# A minibinder against an alphaproteobacterial monooxygenase

The target is a monooxygenase from Alphaproteobacteria, or possibly one domain of it. Its site is a largely hydrophobic cleft, with a floor of strands and walls of helices and loops.

Target sequence: MITALFQFKVKDGTTRDEVFINIKNVEPKFEGVAGFIRTNFVFNGKRGIGGGVYTWETREAAEKVYAEGGPWREAIRTLYGVDPDITIFETPVIVDNEQNEIKSAA

Starting binder, 69 residues: SDELERALEGFSDRELLALEALEYFFGFAYLLANRDPDDDSTIEELLRRHDERLAESAARYERVIARQQ

Structure prediction before any mutation:
């Protein structure tokens, strides 16, 4: 299991409502996507930081998707001229108190 | 473009849907991070421009997924 963290600084003057509306428009693209156990879209209004926290079912799929020189990073370079800032964590355990589940890495 | 489409052919349908979703969100994050302070466009206008910018990318994912069925 993998947890990926993506963060970005929103431009000064961007409001909380603008961020929340935009995240709600993105959310449908993540519904029903197999491989994600959970997606949390996040915002810190005091620091002006937006992002996503992604829990991946398999390490293999997440590492393949985020690979250096892989198609996702190359598409971002082509479209925007930047490399995405993603931090990847192995996830030994997930504790889900709402569903009474404990998931352990194999 | 042909290189990117060929690189996608090594991915399962599930991985391709994830790639598309991650690309879509990044494009939106880029807009919020790099917004021109003199641009008075509404959020709806910005979202339309984001969708138009990504239309070719969305079509690419659809083509690759369709070939794998």
């Amino acid at each position: 299991m993998i947890t990926a963290l993506f963060q970005f600084k929103v431009k000064d003057g961007t409001t909380r409502d603008e961020v929340f509306i935009n995240i709600k428009n993105v959310e449908p693209k993540f519904e029903g996507v197999a491989g994600f156990i959970r997606t949390n879209f996040v915002f810190n209004g005091k620091r002006g930081i937006g992002g996503g926290v992604y829990t991946w079912e398999t390490r293999e799929a997440a590492e393949k998707v985020y690979a250096e020189g892989g198609p996702w990073r190359e598409a971002i370079r082509t479209l925007y001229g930047v490399d995405p800032d993603i931090t990847i964590f192995e996830t030994p355990v997930i504790v889900d108190n709402e569903q009474n589940e404990i998931k352990s890495a194999a | 473009s042909d290189e990117l489409e060929r690189a996608l052919e090594g991915f399962s349908d599930r991985e391709l849907l994830a790639l598309e979703a991650l690309e879509y969100f990044f494009g939106f994050a880029y807009l919020l991070a790099n917004r021109d302070p003199d641009d008075d466009s509404t959020i709806e206008e910005l979202l339309r421009r984001h969708d138009e910018r990504l239309a070719e990318s969305a079509a690419r994912y659809e083509r690759v997924i369709a070939r794998q069925q």

All structures and binding effects described here are predicted by computation, and none is measured in a laboratory. Each design mutates the incumbent, the best binder so far, and is compared with it.

## Helix 3 surface and the aromatic pocket

A58D changes an alanine on binder helix 3 that has no lasting target contact. The predicted effect is neutral, and the incumbent stays. The aspartate also makes no lasting contact, which probably explains the indifference.

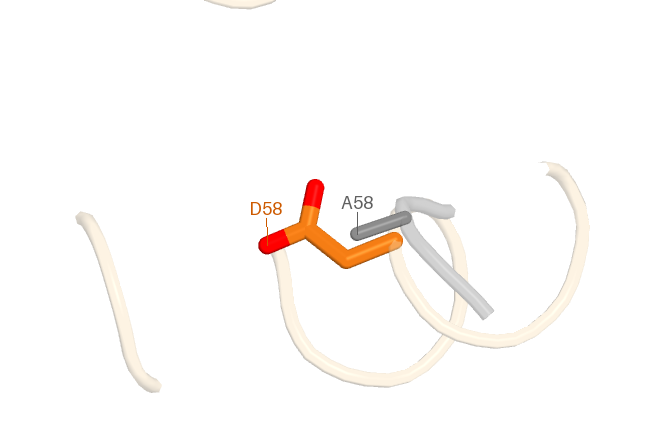
A58D, with the old side chain gray and the new one orange; target residues, blue in close-ups, are too distant to appear here. The close-ups each come from a single predicted structure, whose polar contacts are dashed; some don't hold up in repeat predictions, and the text doesn't count them.

L22M alters a helix 2 leucine nestled among target F30, F36, Y54, W56, Y66 and W72. The design is predicted to bind far better and becomes the incumbent. Methionine trades target W56 for V65 and adds a backbone hydrogen bond to W72. Its flexible, unbranched chain may fit this aromatic pocket more easily.

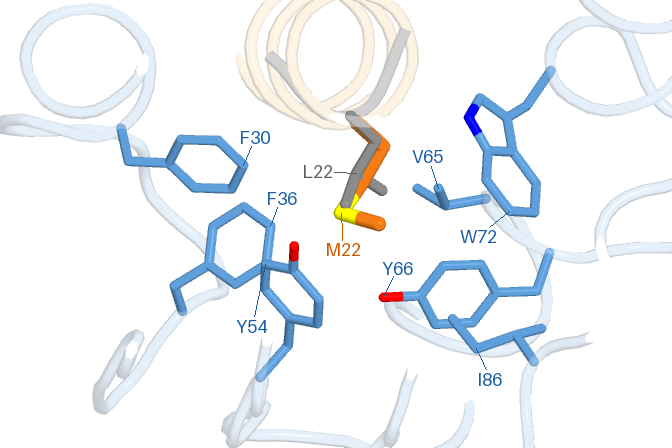
L22M among target F30, F36, Y54, V65, Y66 and W72.

M22Y/L47Q replaces that methionine and a helix 3 leucine resting on target N25. The predicted effect is strongly negative. Tyrosine hydrogen-bonds to target Y66 but loses V65 and the bond to W72, while glutamine hydrogen-bonds to N25. The ring may crowd the pocket, though either mutation could be responsible.

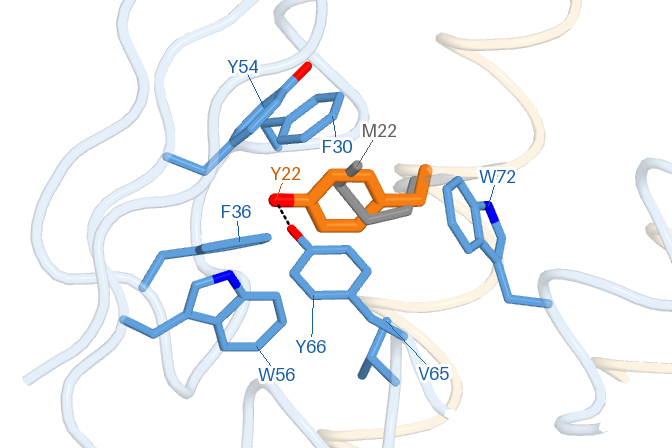
M22Y among target Y54, W56, V65, Y66 and W72.

A21Y/M22L enlarges an alanine lying against target K29 and F30 and returns leucine to the pocket. By the model, this design is far less likely to bind. Tyrosine reaches target F30, F41 and Y54, while leucine touches only Y54, Y66 and W72. The two may compete for space, but losing methionine could be enough.

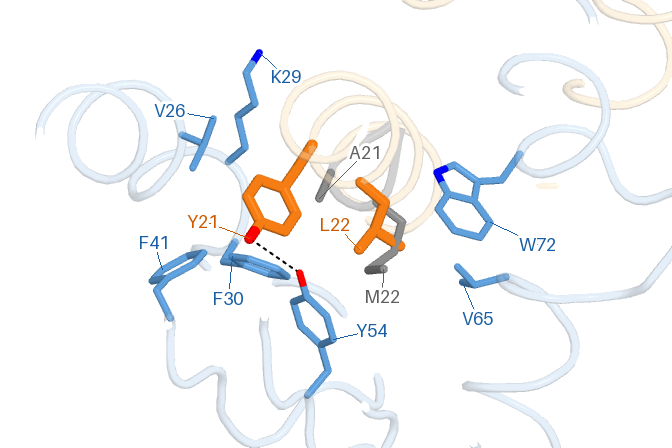
A21Y/M22L with target K29, F30, F41, Y54 and W72.

M22L/E23D pairs the same pocket reversion with shortening a glutamate that grazes target W72, A75 and L79. It is predicted to bind much worse. Aspartate hydrogen-bonds to W72, and binder E20 loses its salt bridge to target K29. The reversion obscures aspartate's own contribution.

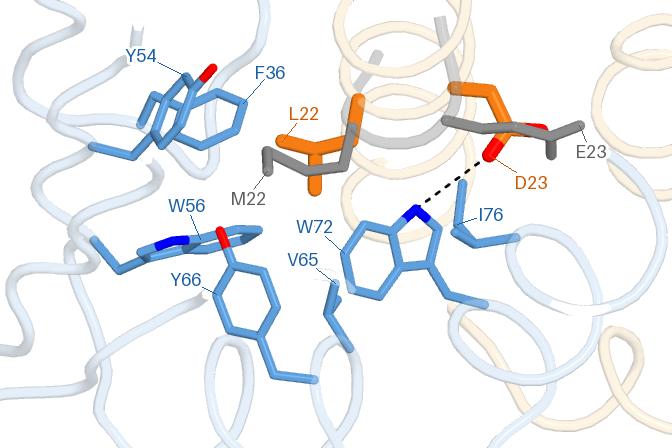
M22L/E23D with target F36, Y54, Y66 and W72.

## Helix 2 and the walls of the cleft

Y24N replaces a tyrosine that hydrogen-bonds to target N25 and lies against V26 and K29. The predicted effect is large and negative. Asparagine retains only K29, suggesting that it is too short to cover this wall.

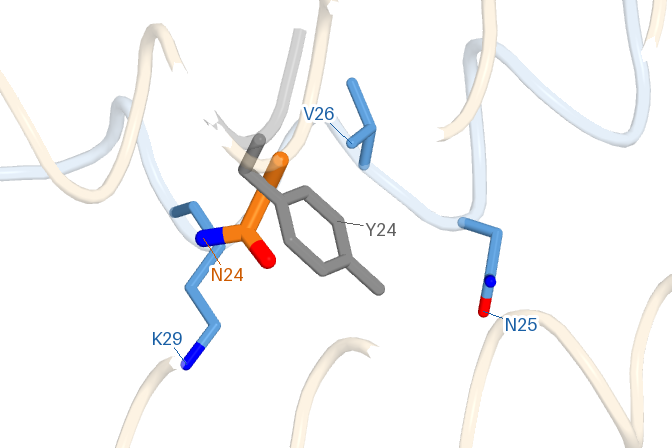
Y24N beside target N25, V26 and K29.

F26W/R35N changes a phenylalanine enclosed by target F6, I76, Y80, V82 and P84, and a loop arginine that touches K11 and pairs with E18. The design is predicted to bind worse. Tryptophan keeps those neighbors and adds target W72, but asparagine loses the salt bridge. Extra bulk, the missing charge or both may be to blame.

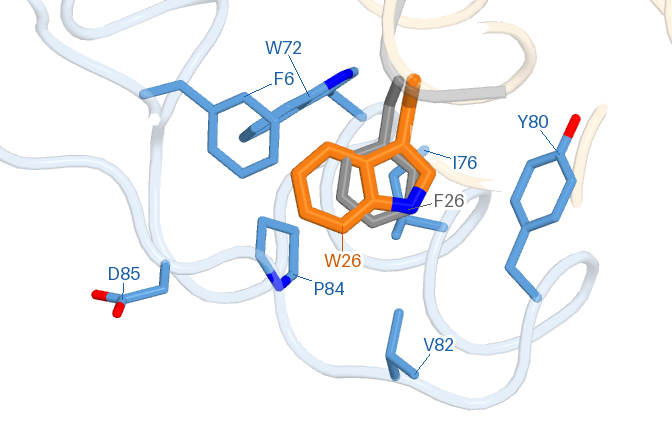
F26W among target F6, W72, I76, Y80, V82 and P84.

E23D alone shortens the glutamate skimming target W72, A75 and L79. Binding is far less likely, by the model. Aspartate again hydrogen-bonds to W72, while binder M22 loses its backbone bond to that residue and binder L19 leaves target P71. The new bond may come at the cost of how the helix sits.

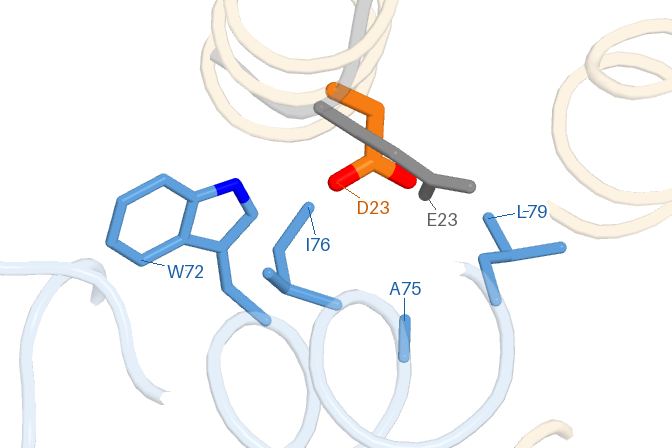
E23D near target W72, A75, I76 and L79.

M22L/L32H combines the pocket reversion with changing a leucine that contacts target F8, V19 and N22 and bonds to K11 backbone to backbone. The predicted effect is sharply negative. Histidine keeps the backbone bond and hydrogen-bonds to N22, but gives up the nonpolar contacts, possibly adding to the cost of losing methionine.

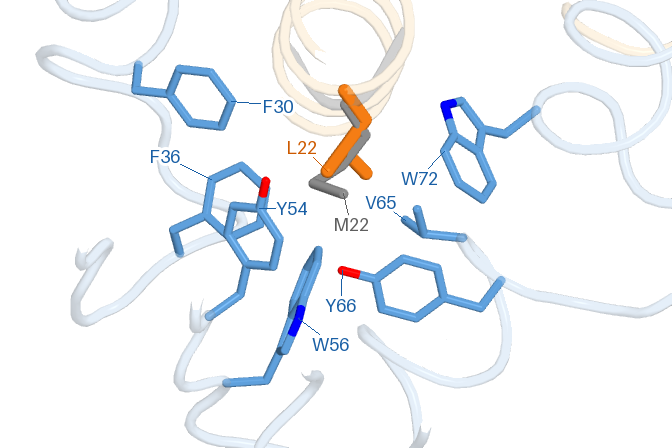
M22L among target F30, F36, Y54, W56, Y66 and W72.

## The periphery and the loops

L54H changes a helix 3 leucine that only brushes target L79 and Y80. This design is predicted to bind worse. Histidine sits loosely near target K29, and binder M22 loses its bond to target W72. A polar ring here may disturb the packing of the binder's own helices.

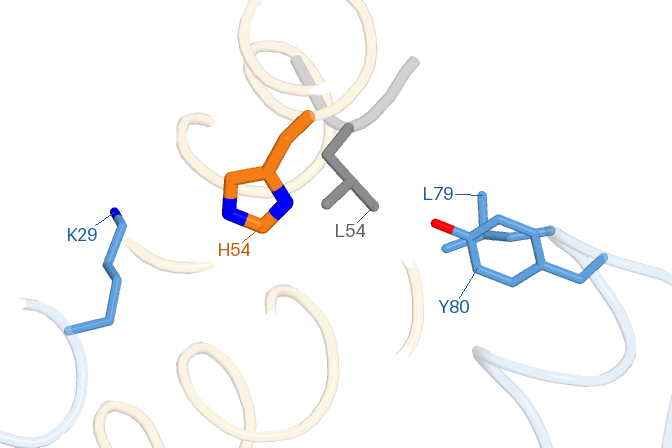
L54H with target K29, L79 and Y80.

A33G removes a methyl group late in helix 2, in faint contact with target F8 through K11. By the model, the design is less likely to bind. The contacts hardly change and do not explain this; glycine may destabilize the helix.

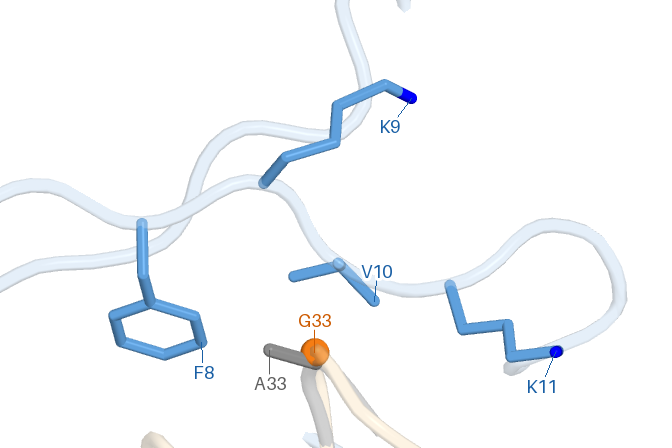
A33G beside target F8, K9, V10 and K11.

F11Y adds a hydroxyl to a loop phenylalanine lying on target K64 and P71. The predicted effect is positive, and the mutation joins L22M in the incumbent. Tyrosine preserves both contacts and hydrogen-bonds to the K64 backbone, which probably anchors the loop at no cost in packing.

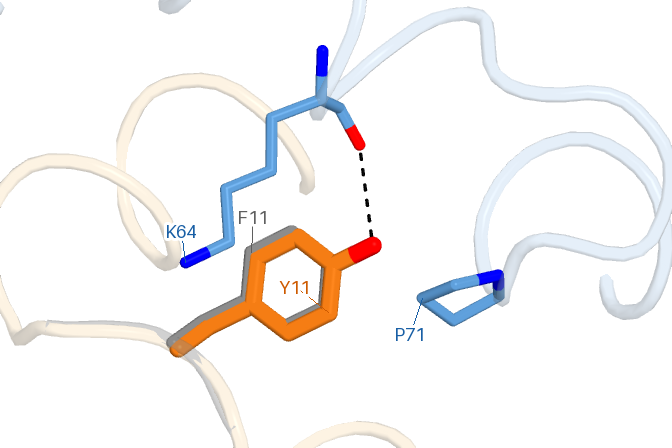
F11Y against target K64 and P71.

## The middle and far end of helix 2

F28L/L31A shrinks a phenylalanine resting on target N22 and V26 and a leucine that just reaches N22. The pair is predicted to bind worse. The new leucine retains only V26, and alanine has no lasting contact, so reduced coverage of this target helix is a plausible cause.

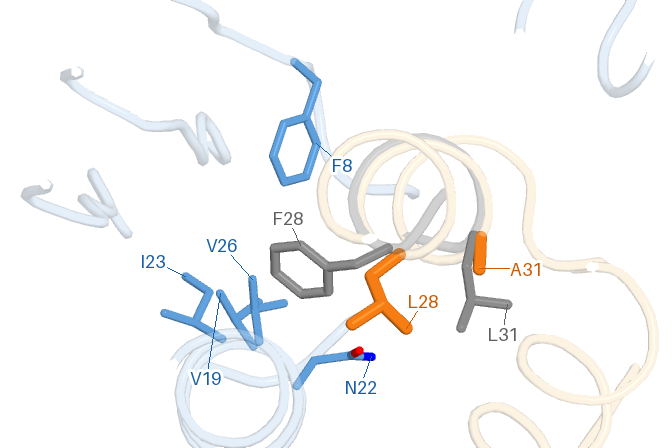
F28L/L31A near target V19, N22 and V26.

F26Q puts an amide in place of the ring surrounded by target F6, I76, Y80, V82 and P84. The predicted effect is strongly negative. Glutamine reaches only F6 and I76, probably leaving a greasy pocket underfilled while burying a polar group.

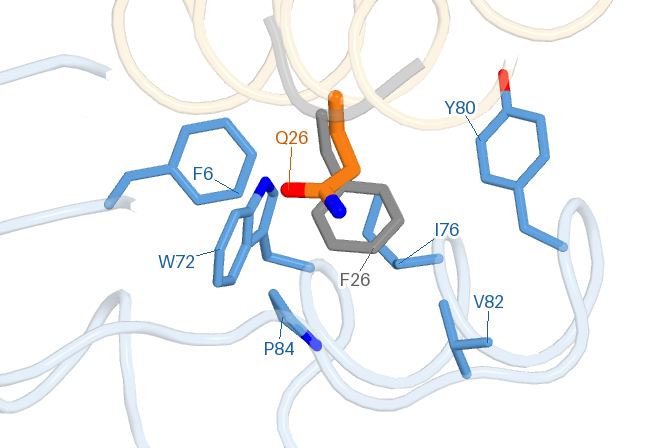
F26Q among target F6, I76, Y80, V82 and P84.

E23A truncates the glutamate at the edge of target W72, A75 and L79. The model makes this design far less likely to bind. Alanine grazes only W72, and binder L4, Y24 and L47 each lose a target contact. Glutamate's light contacts do not explain so large an effect; it may help position the helices.

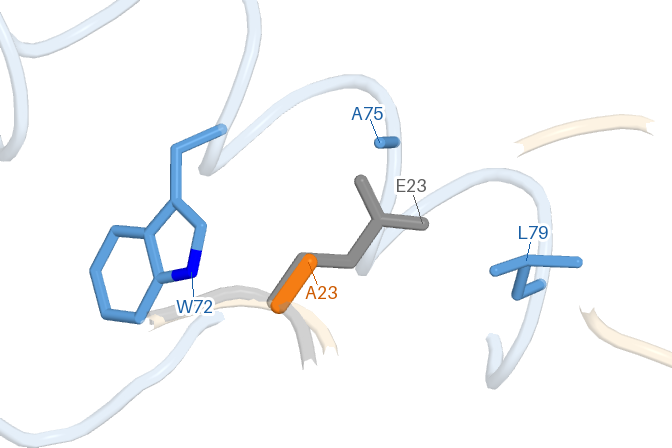
E23A near target W72, A75 and L79.

## Helices 2 and 3 along the rim

L17R/R53L changes a helix 2 leucine that brushes target V33 and a helix 3 arginine resting on Y80. The design is predicted to bind better, and both mutations enter the incumbent. The new arginine only grazes V33, and the new leucine skims target L79 and Y80. Contacts do not explain the gain, and neither mutation can be credited alone.

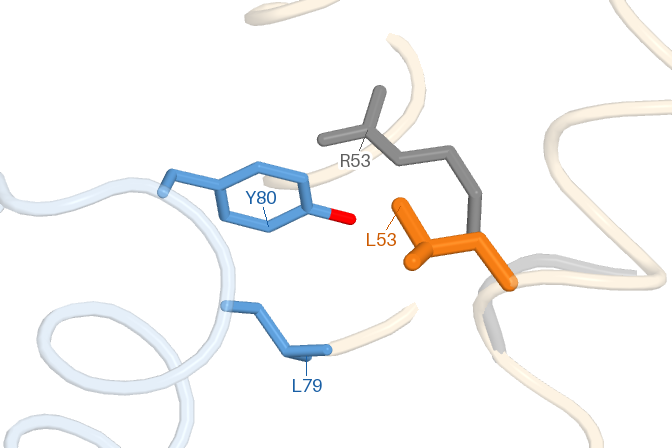
R53L beside target L79 and Y80.

L19Y/L47F enlarges two leucines, the first against target V65, P71 and W72, the second against N22 and N25. A large negative effect is predicted. Both rings keep those neighbors; tyrosine adds a hydrogen bond to the target K64 backbone, and phenylalanine adds I21. However, binder M22, Y24 and F25 each lose a contact, suggesting that the bulk shifts helix 2.

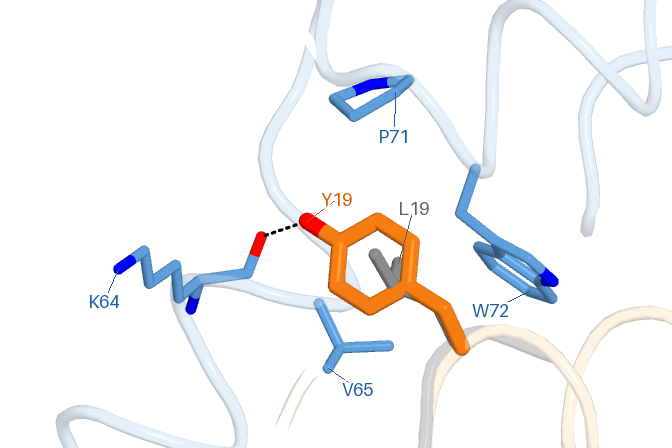
L19Y with target K64, V65, P71 and W72.

I43V/H50L alters two helix 3 residues, an isoleucine touching target E18 and I21 and a histidine that lies against Y80 and hydrogen-bonds to it. The design is predicted to bind far worse. Valine keeps both neighbors, whereas leucine scarcely reaches Y80. The lost histidine interactions are a likely cause, though neither mutation is tested alone.

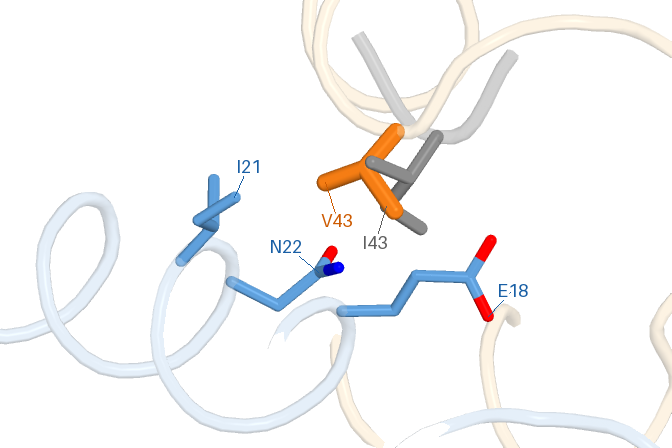
I43V near target E18, I21 and N22.

## The whole interface

The best design carries F11Y/L17R/L22M/R53L. It is predicted to bind far better than the start, and its interface is modelled with confidence.

Final sequence: SDELERALEGYSDRELRALEAMEYFFGFAYLLANRDPDDDSTIEELLRRHDELLAESAARYERVIARQQ

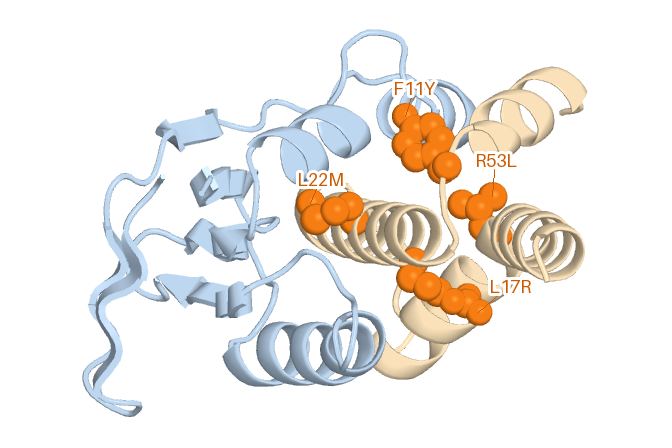
The final complex, with the target pale blue, the binder pale orange and the side chains that differ from the start as orange spheres.

The predictions favor a central helix that fills the cleft with well-sized nonpolar side chains. They prefer methionine over leucine at binder position 22, and phenylalanine at 26 beside target F6, I76 and Y80. Binder F25, never mutated, covers the strand floor, while binder Y24 and F28 line the wall around target V26, and binder L32 meets target F8.

At the edges, the model favors binder Y11 bonding to the target K64 backbone, and glutamate over aspartate or alanine at binder position 23. Support for binder R35 pairing with target E18, binder H50 bonding to target Y80, and binder R17 with L53 comes only from paired mutations.

The predictions argue against trading well-packed rings for smaller polar residues, placing glycine at binder position 33 or histidine at 54, and enlarging positions 19 and 47 together. A new hydrogen bond is favored here only when the surrounding packing largely survives.